Designing a minibinder against a bacterial DUF5615 domain-containing protein

The target was a bacterial DUF5615 domain-containing protein: MKILIDMNLSPDWVAVFGRYNITAVHWSTVGDTREKDSVIMEWARTNGYIVFTHDLDFGSLLAATGANTPSVIQVRTQDILPSSIENIVISALNQFESSLFSGALLTVDKAQSRVRILPIKRG

The starting minibinder was: QRKVYTKRFKKDKKLYNIVTAVATEFARKHGVDVEIELIGDNFELNVFSYDEEELKLFERILKSAL

Predicted complex (target, then binder):
């Protein structure tokens, strides 16, 4: 499992994921910090990364394109500091691991986590 | 109107893997929407379609895989 951390989440997540033997990189070490979401998403798809983000735009791109990959982990909690949400993020990854491998949009919330299997049907 | 097939399963890793494999393959071939939620000690599968016959087909395929 390889995770690409979007600009809207802390680079500290790299070390957090590393403690669970999960490879992660923060976009700030990969490309232009002002890069478009569509370019970041294509990079993730091509290189076999799951996108980890607080942004709704990656989910919207999945829905608009009907794509099967990359999988996206969308954090929807109010507090996004690793110290606050590490346990619920790691728990959700473990529970939905097979879906994330096959193509899914995982939404992580303090109340519950939800997966939408890709492709997302445009309404 | 969108119709829904809903089923709850006890949380079990092997069962989750079977259900999601069937649902993923079906969604890619038939264009249905699939959502799965963790609810307490269960997971809930929801499959959405405008075509009730697609949902009946899905139910038959899922049952044969379980």
């Amino acid at each position: 499992m390889k995770i690409l951390i979007d600009m809207n989440l802390s680079p500290d997540w790299v070390a957090v994921f590393g403690r669970y033997n999960i490879t992660a990189v923060h976009w700030s070490t990969v490309g232009d910090t002002r890069e478009k979401d569509s370019v970041i998403m294509e990079w993730a798809r091509t290189n076999g990364y799951i996108v980890f983000t607080h942004d709704l735009d990656f989910g919207s791109l999945l829905a608009a394109t009907g794509a099967n990959t990359p999988s996206v982990i969308q954090v929807r909690t109010q507090d996004i500091l690793p110290s606050s949400i590490e346990n619920i993020v790691i728990s959700a990854l473990n529970q939905f691991e097979s879906s994330l491998f096959s193509g899914a949009l995982l939404t992580v919330d303090k109340a519950q986590s939800r997966v939408r299997i890709l492709p997302i049907k445009r309404g | 109107q969108r119709k829904v097939y809903t089923k709850r399963f006890k949380k079990d890793k092997k069962l989750y893997n079977i259900v999601t494999a069937v649902a993923t393959e079906f969604a890619r071939k038939h264009g249905v929407d699939v959502e799965i939620e963790l609810i307490g000690d269960n997971f809930e599968l929801n499959v959405f379609s405008y075509d009730e016959e697609e949902l009946k087909l899905f139910e038959r395929i899922l049952k044969s895989a379980l």

Every structure and binding outcome here is a prediction from a modelled interface, not a measurement.

Trial 1 made the swap Ile36→Ser in the binder's second strand, where the isoleucine shared a backbone hydrogen bond with target Val115. Predicted affinity hardly moved, so the starting design remained the parent. Serine kept that bond, probably because strand pairing depends on main-chain atoms that both residues supply.

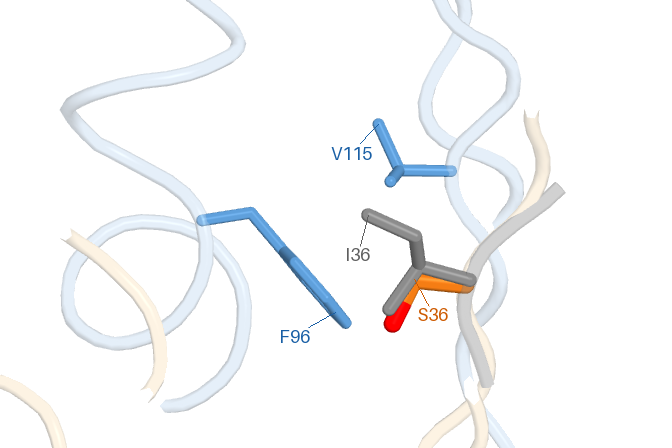
Ile36→Ser near target Phe96 and Val115, with the old side chain gray, the new one orange and target residues blue. The close-ups each come from a single predicted structure, whose polar contacts are dashed; the text follows the consensus of the predictions, so the two can differ.

Trial 2 tried Tyr16→Arg in the binder's first helix, where the tyrosine lay against target Phe96 and hydrogen-bonded to target Ser99. The variant ranked far worse and was dropped. Arginine reached the backbone of target Gln95 but made neither original contact. A flexible, charged chain was presumably a poor substitute for a ring beside phenylalanine.

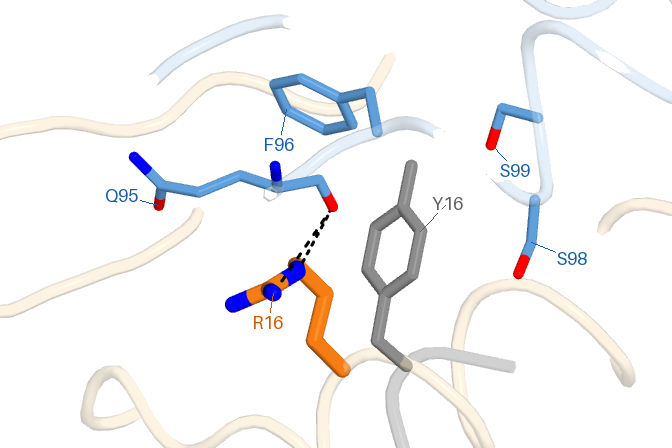
Tyr16→Arg with target Gln95, Phe96, Ser98 and Ser99.

Trial 3 combined Ala27→Glu, Glu35→Leu and Ile36→Val. Ala27 had no lasting contact, Glu35 formed a salt bridge with target Arg116, and Ile36 paired with target Val115. Predicted affinity was much lower, and the parent stayed. Glu27 met target Pro119, Val36 kept the pairing, and Leu35 lay against target Arg114 and Arg116. Removing an acid beside two arginines may have been costly, though the swaps were not separated.

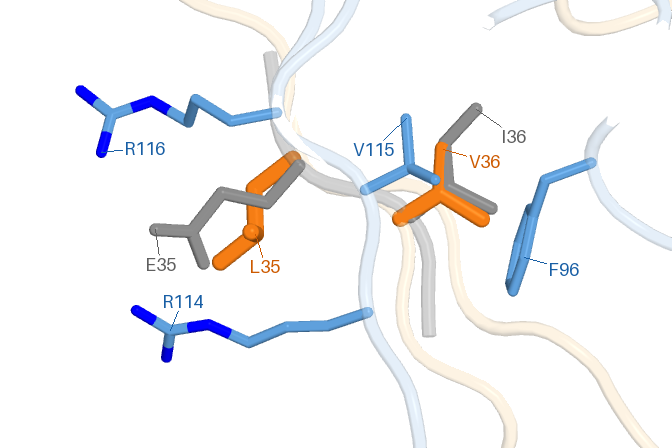
Ile36→Val and Glu35→Leu with target Phe96, Arg114, Val115 and Arg116.

Trial 4 made Glu54→Asp in the binder's second helix, at a position with no persistent target contact. The ranking was essentially unchanged, and the swap was not kept. Aspartate did not engage the target either, so shortening this acid probably mattered little to the interface.

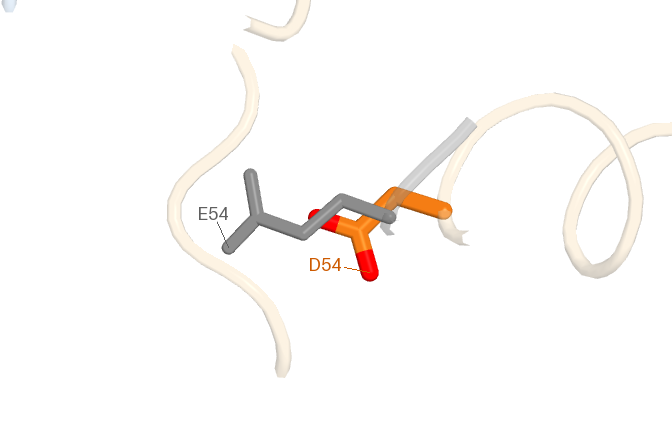
Glu54→Asp, with no target residue near enough to draw.

Trial 5 paired Arg28→Ser with Ile36→Asp. The arginine had rested on target Asn68 and bonded to the backbone of target Ser102, while Ile36 paired with target Val115. Together the swaps were expected to hurt badly and were discarded. The binder could not be placed reliably, leaving no new contacts to read. Losing arginine's reach and putting a charge near hydrophobic target residues were both plausible causes.

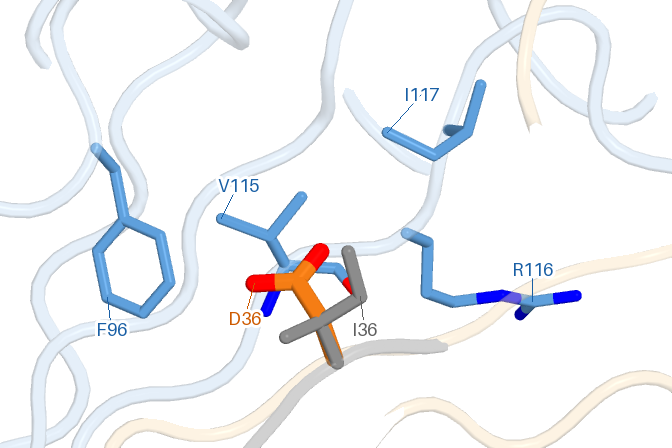
Ile36→Asp, laid onto the parent's pose, with target Phe96, Val115, Arg116 and Ile117.

Trial 6 brought Asn17→Asp and Leu38→Ser. Asn17 hydrogen-bonded to target Ser98, and Leu38 touched target Gln95 and Phe96 while pairing with the backbone of target Ser113. This design ranked better and became the parent. Asp17 kept its bond, and Ser38 kept the pairing and the phenylalanine contact. Binder Thr20 also settled against target Ser99, and binder Ile36 against target Val115. A smaller residue at 38 may have let the binder seat more closely, but this trial alone could not assign credit.

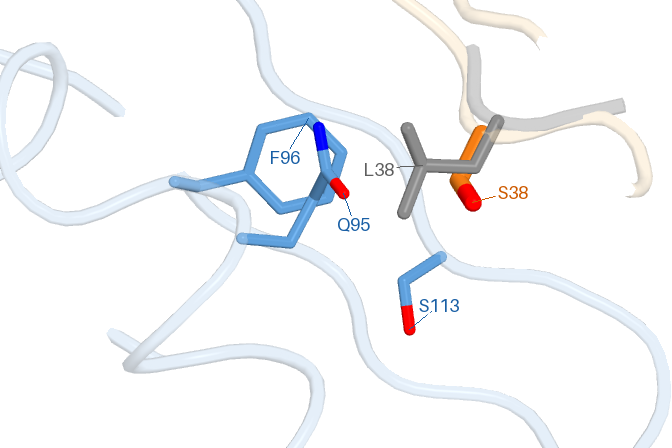
Leu38→Ser with target Gln95, Phe96 and Ser113.

Trial 7 tested Asp33→Asn in a binder loop, where the aspartate leaned on target Lys121 and bonded to its backbone. The swap was predicted to diminish binding and was left behind. Asparagine kept both contacts, although packing on target Gln95, Phe96 and Ser99 thinned elsewhere. The likeliest reason was the loss of negative charge beside a basic stretch of the target.

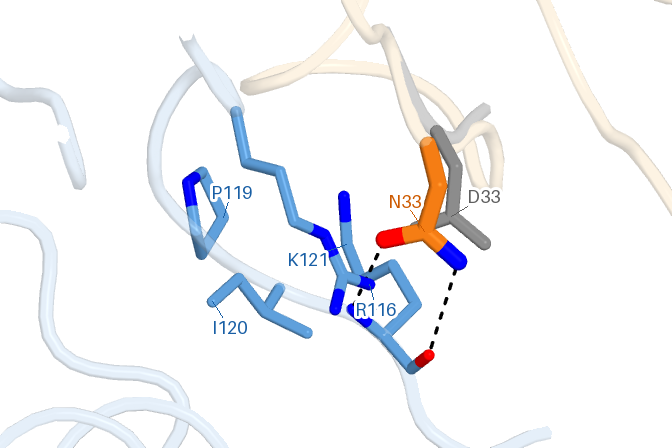
Asp33→Asn with target Arg116, Pro119, Ile120 and Lys121.

Trial 8 combined Tyr16→Lys, Val34→Tyr and Glu35→Gly. Tyr16 had contacted target Phe96 and Ser99, Val34 paired with and lay against target Ile117, and Glu35 touched target Arg116. The variant ranked far below the parent and was rejected. No dependable binding arrangement emerged. Removing the ring at 16, crowding position 34 and loosening the strand with glycine could each have contributed.

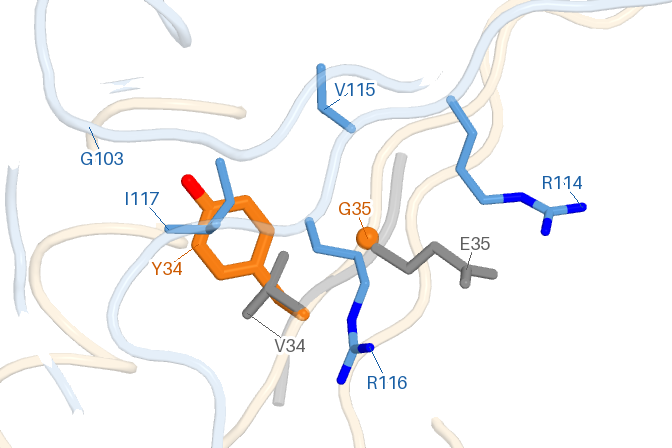
Val34→Tyr and Glu35→Gly, laid onto the parent's pose, with target Gly103, Arg114, Val115, Arg116 and Ile117.

Trial 9 made Val32→Gln and Ser38→His. Val32 only grazed target Lys121, whereas Ser38 touched target Phe96 and paired with target Ser113. Predicted affinity fell sharply, so the parent stood. The binder's placement was too uncertain to interpret. Histidine might have fitted poorly at 38, though leucine had been accommodated there and the glutamine could also have been responsible.

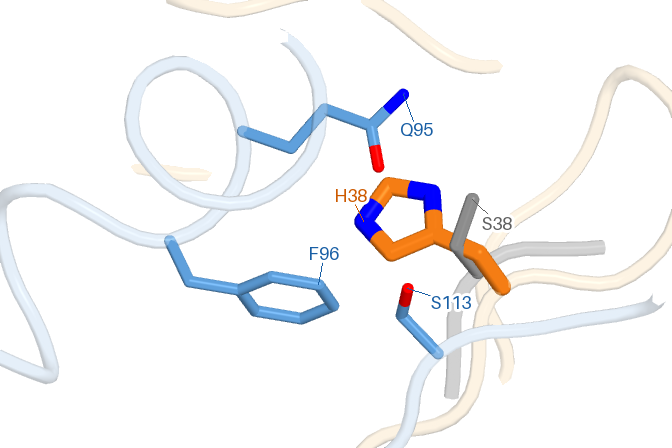
Ser38→His with target Gln95, Phe96 and Ser113.

Trial 10 introduced Lys11→Glu, Asp17→Ser and Val32→Tyr. Lys11 lay against target Gln95, Asp17 bonded to target Ser98, and Val32 brushed target Lys121. The set was expected to hurt considerably and was not adopted. Glu11 hydrogen-bonded to target Gln95, Ser17 lost the bond to target Ser98, and Tyr32 remained peripheral. The charge reversal or the missing bond might explain the loss, but neither was isolated.

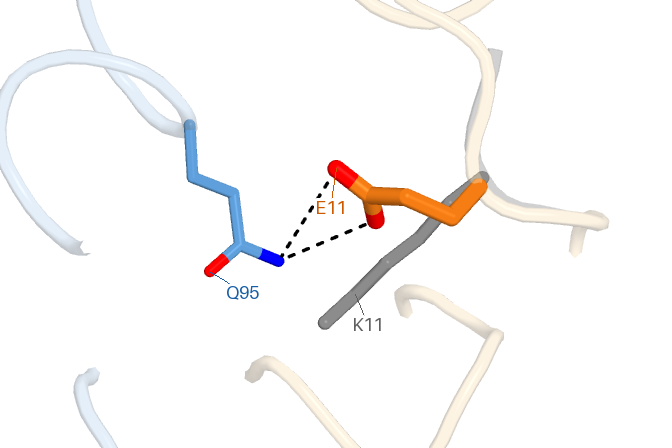
Lys11→Glu beside target Gln95.

Trial 11 introduced Gly31→Asp, Val32→Leu and Phe43→Tyr. The two loop residues scarcely reached target Lys121, and Phe43, in the third strand, just skimmed target Gln95. Predicted affinity was higher, and all three swaps passed into the parent. Asp31 formed a salt bridge with target Lys121, while Leu32 stayed marginal. Tyr43 bonded to the backbone of target Gln95 and packed against that residue and target Phe96. Either the new charge pair or a hydroxyl anchoring the ring could have supplied the gain.

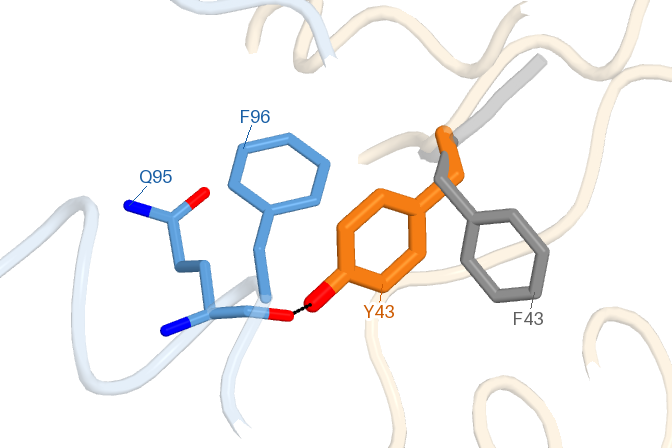
Phe43→Tyr with target Gln95 and Phe96.

Trial 12 tried Tyr16→Val, replacing the residue that covered target Phe96 and Ser99 and hydrogen-bonded to the latter. It ranked far worse and was dropped. Valine made only glancing contact with target Gln95. Taken with the arginine result, this suggested that neither length nor hydrophobicity sufficed, and that the site favored tyrosine's combination of ring and hydroxyl.

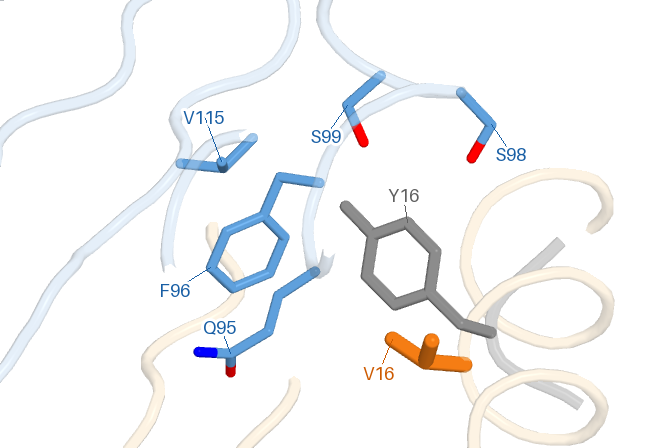
Tyr16→Val with target Gln95, Phe96, Ser98, Ser99 and Val115.

Trial 13 paired Glu35→Tyr with Ile36→Asn. In this parent, Glu35 made a salt bridge with target Arg116, and Ile36 nestled among target Phe96, Val115 and Ile117. The pair was predicted to diminish binding and was not retained. Tyr35 lay against target Arg114 and Arg116 without balancing their charge, and Asn36 kept only the backbone bond. Either loss could have mattered, although the earlier tolerance of serine at 36 pointed tentatively toward position 35.

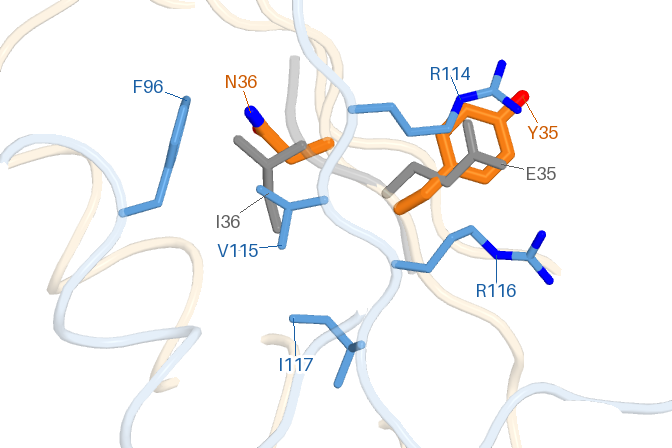
Ile36→Asn and Glu35→Tyr with target Phe96, Arg114, Val115, Arg116 and Ile117.

Trial 14 made Val34→Thr and Tyr43→Phe. Val34 paired with and rested on target Ile117, while Tyr43 engaged target Gln95 and Phe96. Predicted affinity was far lower, leaving the parent in place. Thr34 preserved valine's contacts, but Phe43 lost the hydrogen bond and nearly all the packing. That fitted an anchoring role for the tyrosine hydroxyl, though a polar threonine against isoleucine may also have cost something.

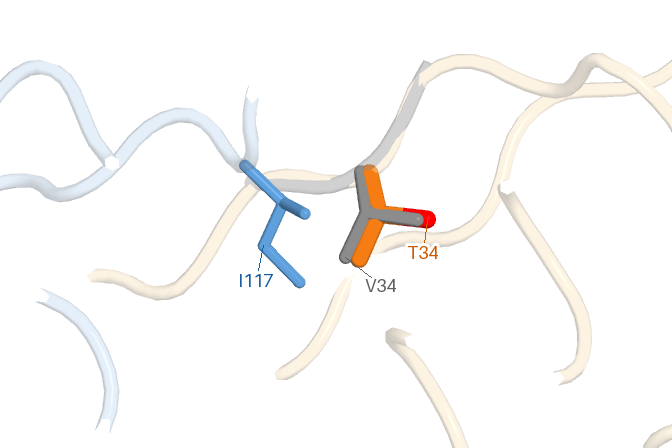
Val34→Thr beside target Ile117.

Trial 15 tested Asp17→Asn, restoring the starting residue at a position bonded to target Ser98. The two designs ranked about level, so aspartate stayed. Asparagine made the same bond, implying that charge mattered little here and that Leu38→Ser had probably driven the gain in trial 6.

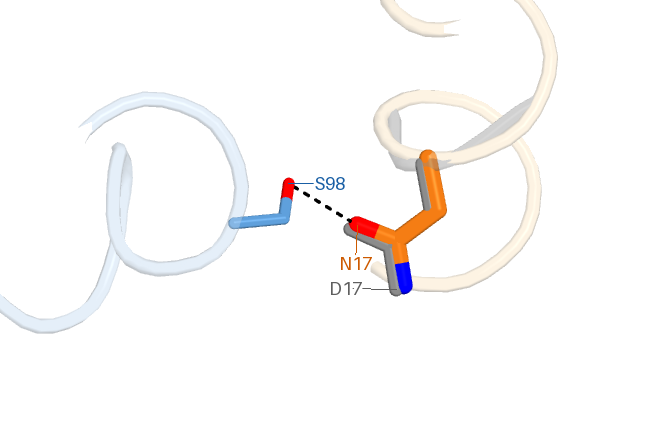
Asp17→Asn beside target Ser98.

Trial 16 made Thr20→Asn in the first helix, where the threonine now only brushed target Ser98 and Ser99. The swap was predicted to boost binding and gave a new parent. Asn20 hydrogen-bonded to the backbone of target Ser98 and to target Ser99 and Ser102, also packing against Ser99. Its amide reaches farther than threonine's hydroxyl and offers separate donor and acceptor groups, which likely suited this cluster of serines.

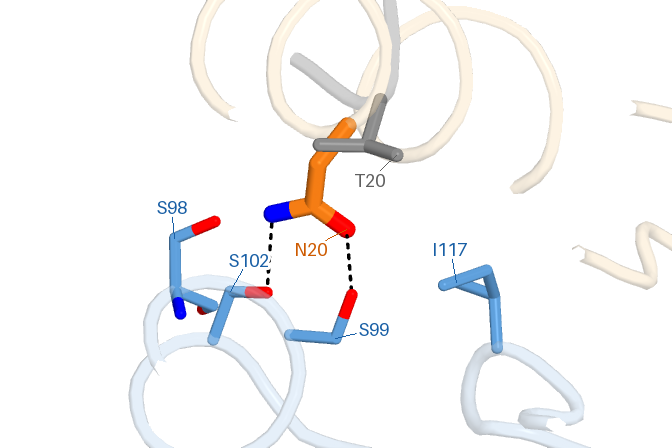
Thr20→Asn with target Ser98, Ser99, Ser102 and Ile117.

Trial 17 combined Lys11→Leu and Asp31→Asn. Lys11 had hydrogen-bonded to target Gln95, and Asp31 held the salt bridge with target Lys121. The variant ranked much worse and was set aside. Leu11 found no stable partner, Asn31 hardly reached the lysine, and binder Thr24 came away from target Ile117. Either lost polar interaction might have unsettled the fit.

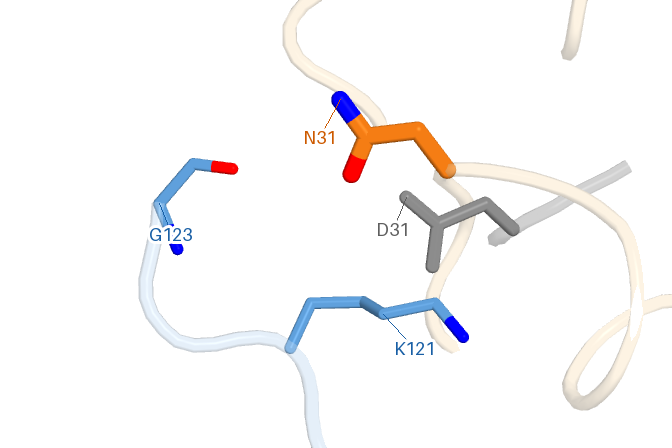
Asp31→Asn with target Lys121 and Gly123.

Trial 18 made Asp31→Gln alone, at the same salt bridge to target Lys121. Predicted affinity was about the same, and the parent was kept. Glutamine gave up the bridge and only grazed the lysine, so that charge pair appeared dispensable. By inference, Lys11→Leu was the likelier cause of the loss in trial 17, and Phe43→Tyr the likelier source of the gain in trial 11.

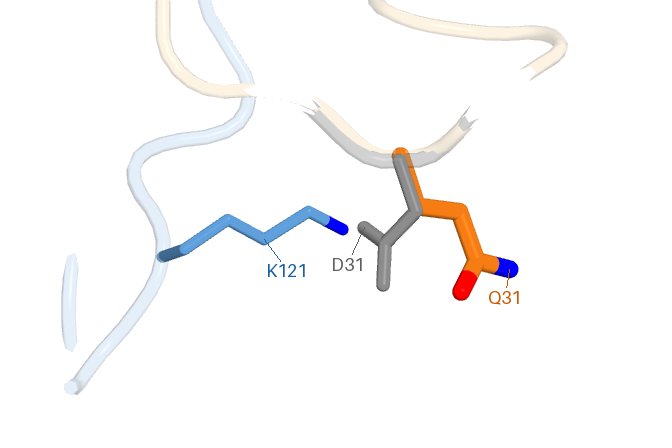
Asp31→Gln beside target Lys121.

The best design was the one from trial 16, carrying Asn17→Asp, Thr20→Asn, Gly31→Asp, Val32→Leu, Leu38→Ser and Phe43→Tyr. It ranked far better than the start, and its interface was modelled with confidence.

Its sequence was: QRKVYTKRFKKDKKLYDIVNAVATEFARKHDLDVEIESIGDNYELNVFSYDEEELKLFERILKSAL

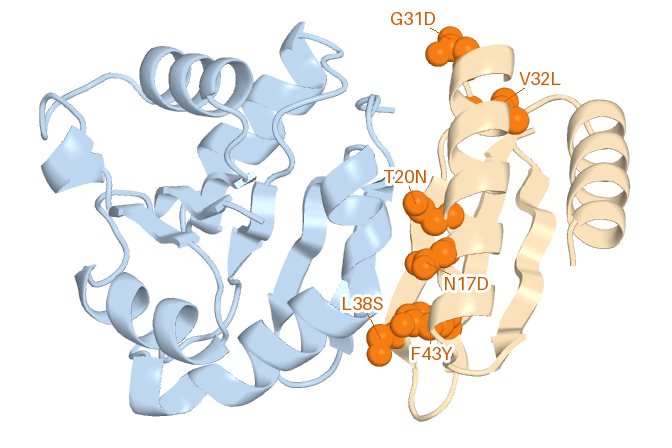
The whole final complex, with the target pale blue, the binder pale orange and side chains that differ from the start as orange spheres.

Overall, the predictions favored a binder strand whose residues 34, 36 and 38 paired with the backbone of target Ile117, Val115 and Ser113, beside a helix facing the target's serines. The clearest side-chain preferences came from single swaps: tyrosine at binder 16 against target Phe96 and Ser99, asparagine at 20 among target Ser98, Ser99 and Ser102, and aspartate at 33 near target Lys121. Combined swaps gave less direct support to tyrosine at binder 43, a small serine at 38 and lysine at 11, all around target Gln95. The best design also kept its Arg28 bonded to the target backbone, its Val34 and Ile36 on hydrophobic target residues, and its Glu35 and Glu37 beside the target's arginines.

The predictions tolerated asparagine at binder 17, glutamine at 31 and, in the starting design, serine at 36. They argued against replacing binder Tyr16 or neutralizing binder Asp33. More tentatively, they disfavored stripping the binder of its acid at 35, hydroxyl at 43, lysine at 11 or arginine at 28, and introducing a charge at 36, histidine at 38, or a bulky or polar side chain at 34.